An arginine on a loop of the target, a bacterial EVE domain-containing protein, offers a positive charge at a site that also presents acidic side chains, threonines and a small nonpolar patch. The binder is a nanobody of 119 residues. All structures here are models, and all effects on binding are predicted from those models rather than measured.

Target sequence: MNYWLIKSDPEDYGWEHLVKDKKTNWTGVRNFAARNHLKQMKAGDLVLFYHSQKTQAIVGISKVTKEFFKDPTSDDDTWGAVEIQAVKSFKQPVTLKEVKADKELQTFPLVRISRLSVMPVTETEFWKILEMGETRI

Starting nanobody: QVKLQESGGGLVQPGGSLRLSCASSVPIVFFNVVGWYRQAPGKQRELVAGIFRGGSTKYADSVKGRFTISRDDAKNTVFLQMNSLTTEDTAVYYCNAGIYNPDAKEDYWGQGTQVTVSS

Numbering runs sequentially along each chain, without an antibody scheme. The nanobody's CDR3 meets that arginine, target R30, while CDR1 lies against target F69 and P72, and CDR2 sits by target T24. Each trial alters the reference, meaning the best design so far, and is compared with it.

Trial 1 makes the swap F30W in CDR1. Binder F30 rests against target N25, T27, F69 and P72, and its backbone hydrogen-bonds to T27. The variant ranks far lower. It cannot be placed reliably on the target, perhaps because the larger indole does not fit where the phenyl ring sits.

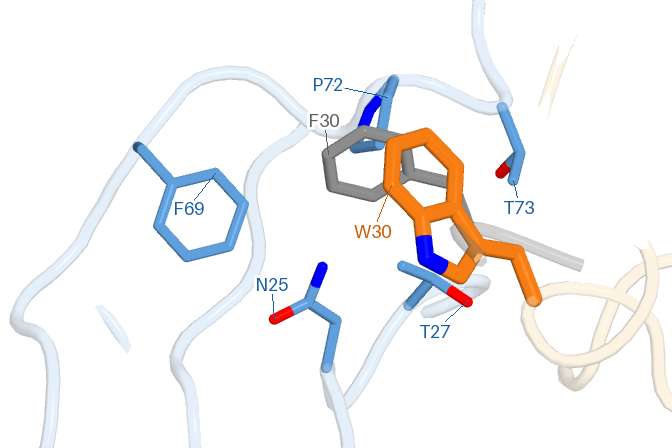
F30W beside target N25, T27, F69 and P72, with the old side chain gray, the new one orange and target residues blue. These views use one predicted model apiece and draw its polar contacts as dashes; the discussion ignores those that don't recur across predictions.

Trial 2 brings N101L/D103P into CDR3. Binder N101 hydrogen-bonds to the backbone of target T27 and touches G28 and V29. Binder D103 lies against target V29 and R30, bonding to the backbone of R30 and N31 and to S117. The pair comes out far behind in the prediction, with no dependable binding geometry. Neither leucine nor proline has a side chain that can hydrogen-bond, a likely cost, though their separate effects are unknown.

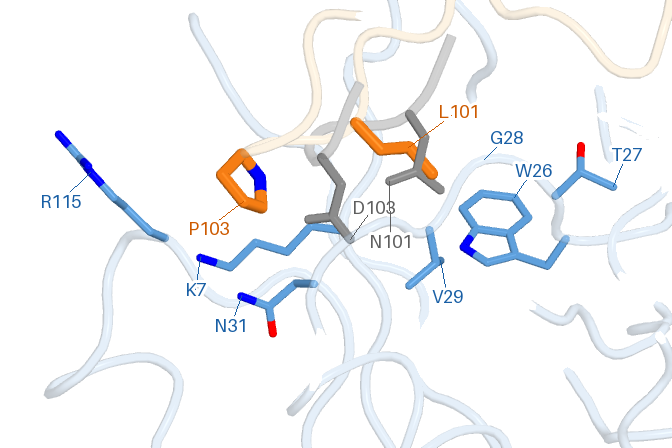
N101L/D103P with target T27, G28, V29 and N31.

Trial 3, D103G/E106D, changes the same aspartate along with binder E106, which forms a salt bridge with target R30. This design ranks lower, and its placement is uncertain. Glycine removes one carboxylate and aspartate shortens the reach of the other, so either swap could loosen the hold around the arginine.

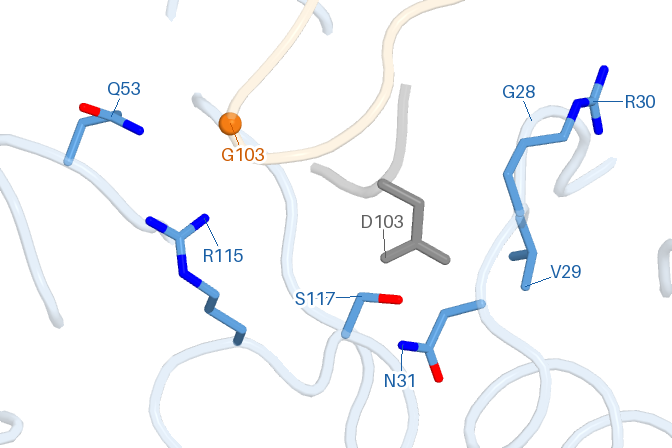
D103G, overlaid on the reference pose, near target V29, R30, N31 and S117.

In trial 4, N101R/D103I replaces the two CDR3 residues that bond to the target backbone at T27, R30 and N31. The prediction puts it far behind and settles on no clear arrangement. Together with trial 2, this suggests that short polar side chains suit this stretch of backbone.

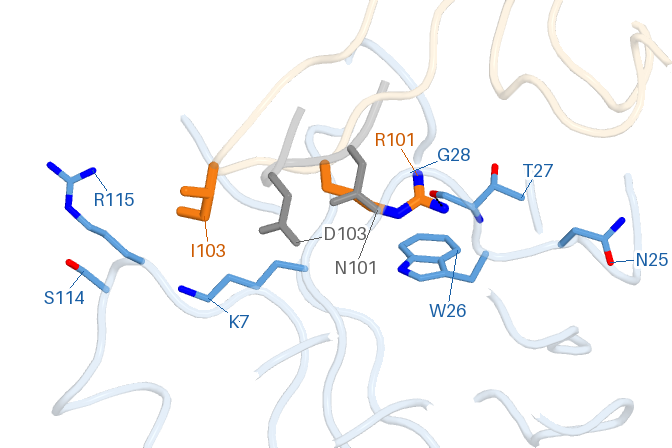
N101R/D103I among target K7, W26, T27, G28 and R115.

Trial 5 tests G54Q in CDR2, where the glycine only grazes target D21. It ranks lower. The glutamine lies against D21 and hydrogen-bonds to the backbone of target K23, so the contacts do not explain the loss. The loop may depend on glycine's conformational freedom.

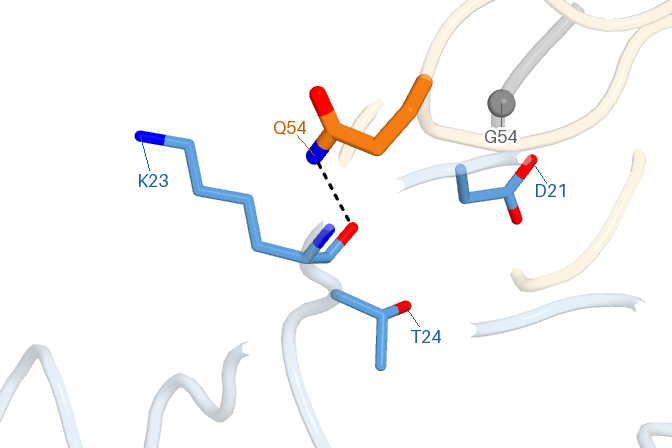
G54Q beside target D21, K23 and T24.

Trial 6 combines N32D/R53I. Binder N32 in CDR1 brushes target Y13, while binder R53 in CDR2 hydrogen-bonds to target T24, T27 and the backbone of N25. The combination comes out far behind, without a trustworthy model of the complex. Losing the arginine's bonds or adding a negative charge could each be responsible.

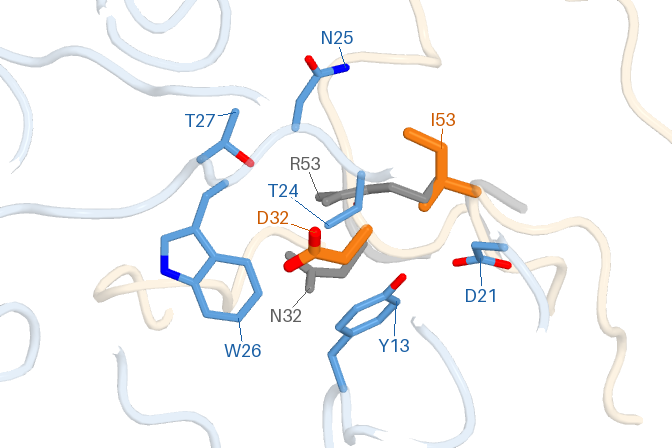
N32D/R53I, overlaid on the reference pose, with target Y13, T24, N25 and T27.

Trial 7, R53Y/K105Y, replaces that same arginine and CDR3's K105, which makes salt bridges with target D9 and D12. It ranks far lower, and its position on the target is unresolved. Tyrosine cannot supply the charge that the aspartates attract, which may account for part of the drop.

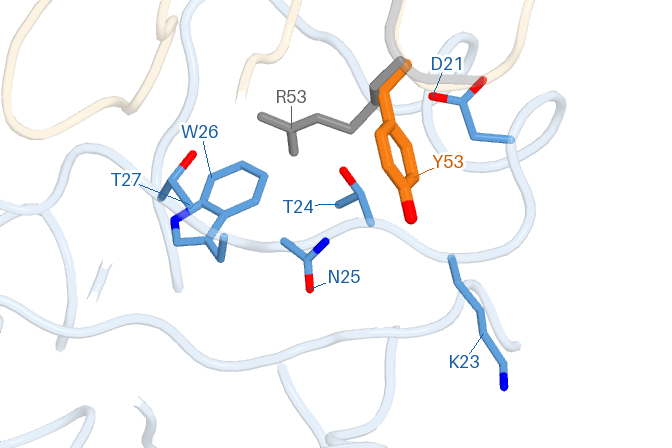
R53Y, overlaid on the reference pose, near target D21, T24, N25 and T27.

Trial 8 makes Y100W/A104P in CDR3, where the tyrosine touches target D12 and the alanine touches target R30. The variant falls far behind in the prediction. No reliable contacts can be read, but proline may restrict the loop's shape, or tryptophan may crowd its neighbors.

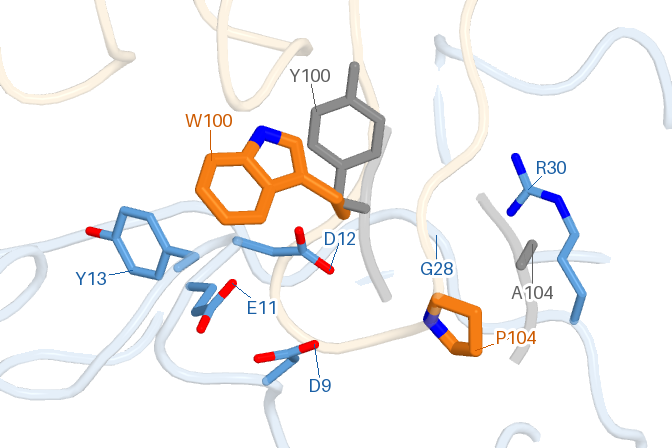
Y100W/A104P, overlaid on the reference pose, with target D9, D12, Y13 and R30.

Trial 9 applies R53N/S56L to CDR2. The arginine bonds to target T24, N25 and T27, whereas the serine has no consistent partner. This design ranks higher and becomes the reference. Binder N53 only skims target D21 and T24, but L56 now leans on target K20, and binder N32 and F52 settle against target Y13. Nonpolar contact with the lysine's carbon chain and the tyrosine ring may outweigh the lost bonds, although neither swap is tested alone.

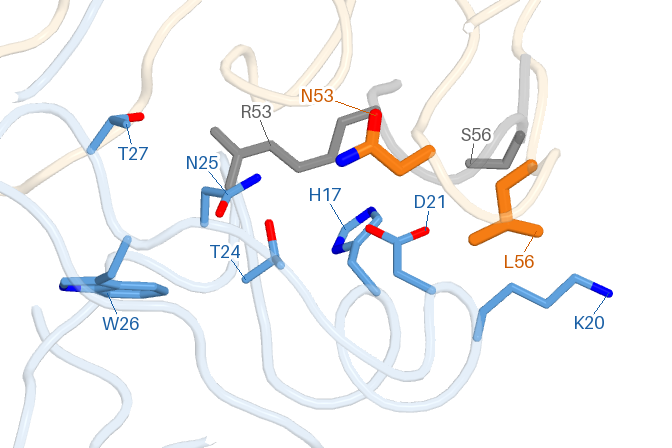
R53N/S56L with target H17, K20, D21 and T24.

Trial 10 introduces F30L/N32M in CDR1, changing the ring beside target F69 and P72 and the asparagine now against target Y13. The result ranks far lower, with no convincing placement. Leucine may fill the ring's space poorly, though the methionine could also contribute.

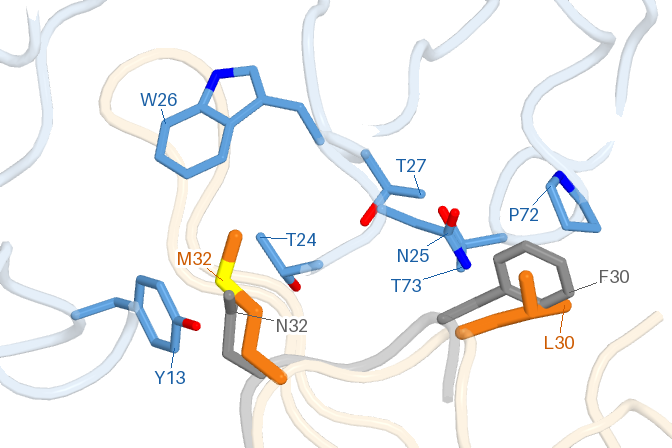
F30L/N32M near target Y13, N25, T27 and P72.

Trial 11 is the single swap I99V, at a CDR3 residue that touches target T73 in the reference. It comes out ahead and is carried forward. Valine keeps that contact and also meets target T27. Being one carbon smaller but still branched, it may sit more comfortably between the threonines.

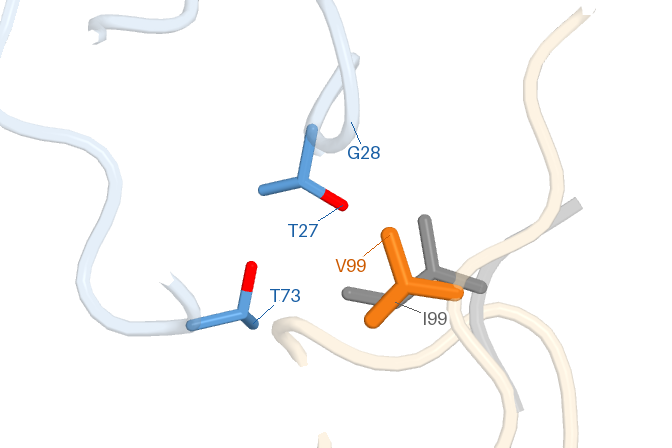
I99V beside target T27, G28 and T73.

Trial 12 pairs F30W/Y108F. Binder F30 occupies the patch around target F69 and P72, and Y108 in CDR3 hydrogen-bonds to the backbone of target T73. The pair ranks far lower and yields no credible pose. Phenylalanine lacks the tyrosine's hydroxyl, but trial 1 suggests that the tryptophan alone could explain the drop.

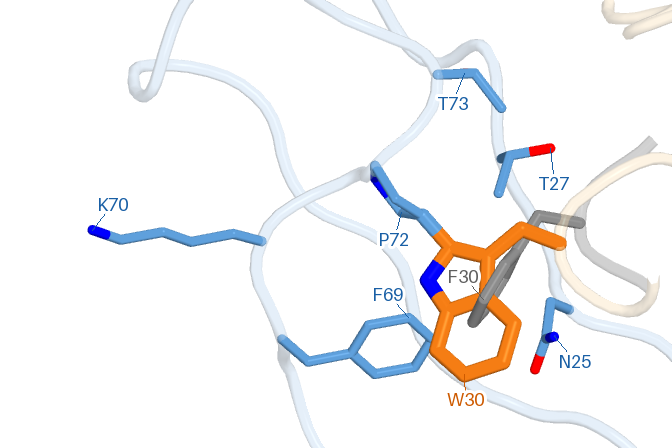
F30W with target N25, T27, F69, K70 and P72.

Trial 13 puts Y100R/P102W into CDR3. The tyrosine lies against target D12, and the proline against target K7, S8 and S117. The prediction places this variant ahead, making it the reference. Binder W102 retains the proline's partners, reaches target R115 and hydrogen-bonds to target S52, while binder V99 loses its contact with target T27. Binder R100 touches D12 without a modelled salt bridge. The indole's broad face and NH group plausibly help, as may a positive charge near the aspartate, but the two swaps cannot be separated.

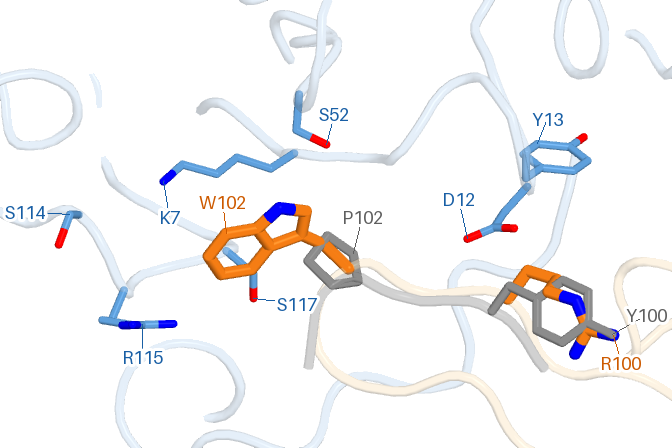
Y100R/P102W among target K7, D12, S52, R115 and S117.

Trial 14 tests F30L/N53S, replacing the ring against target N25, T27, F69 and P72 and the asparagine that skims target D21 and T24. It comes out far behind. The serine gains a hydrogen bond to D21, but the leucine no longer nestles against T27 or F69, despite keeping the backbone bond. Binder V26 also parts from target P72. Poorer CDR1 packing is the likely cause.

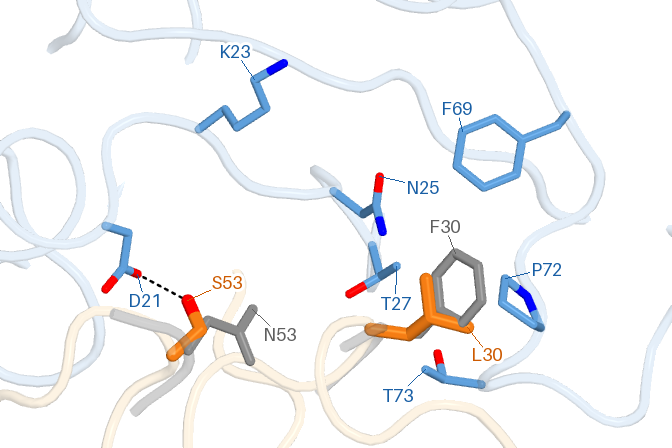
F30L/N53S with target D21, N25, T27, F69 and P72.

Trial 15 makes F30L alone, at the same patch. This too ranks far lower. Leucine keeps only target P72, and binder Q1, V2 and V26 lose their packing with target D75, T73 and P72, respectively. New contacts of binder N53 with target D21 and binder V99 with target T27 do not compensate. The flat ring appears to seat this whole edge of the nanobody.

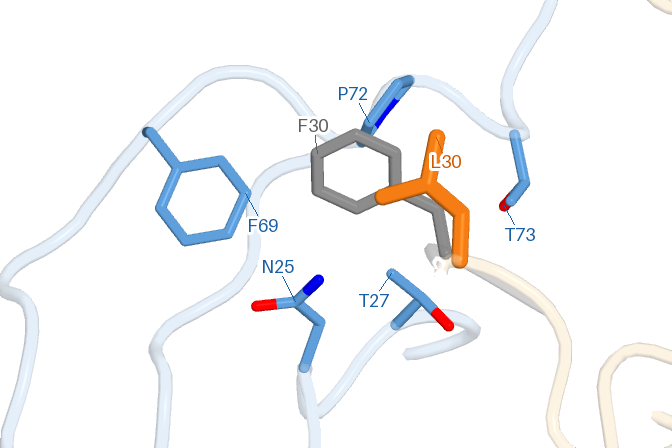
F30L beside target N25, T27, F69, P72 and T73.

Trial 16, F30E/K105R, changes that ring together with the lysine that now forms a salt bridge with target D12. The design lands far behind in the prediction. Arginine preserves the bridge, while glutamate bonds to target N25 and touches P72 but gives up T27 and F69. A charge on this partly nonpolar patch is the more probable cause.

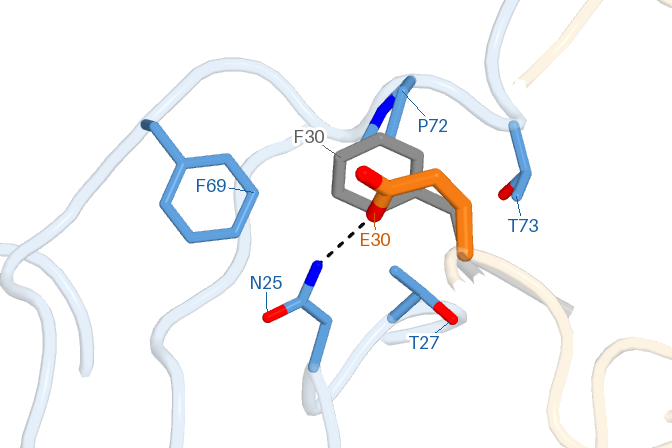
F30E near target N25, T27, F69 and P72.

The best design overall comes from trial 13 and carries R53N/S56L/I99V/Y100R/P102W. It ranks far higher than the starting nanobody, and its interface is predicted with confidence.

Final sequence: QVKLQESGGGLVQPGGSLRLSCASSVPIVFFNVVGWYRQAPGKQRELVAGIFNGGLTKYADSVKGRFTISRDDAKNTVFLQMNSLTTEDTAVYYCNAGVRNWDAKEDYWGQGTQVTVSS

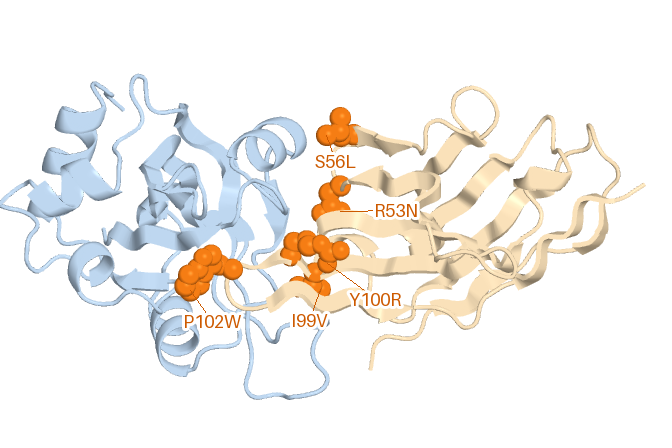
The whole final complex, with the target pale blue, the binder pale orange and the side chains that differ from the start as orange spheres.

Against this target, the predictions most clearly favor phenylalanine at binder position 30, lying on target N25, T27, F69 and P72. Tryptophan and leucine each rank far lower there, as does the variant with glutamate. In CDR3, they favor keeping the short polar N101 and D103 against the target backbone, acidic E106 opposite target R30, and a positive side chain at 105 by target D12, although this evidence comes from paired swaps.

Around that core, the preferred design has a small branched valine at binder position 99, arginine at 100 together with tryptophan at 102, and asparagine at 53 together with leucine at 56. Glycine is favored over glutamine at 54. The predictions argue against replacing the CDR1 ring at 30 or stripping CDR3 of its backbone-binding groups, and they lend no support to the combinations that put proline at 103 or 104.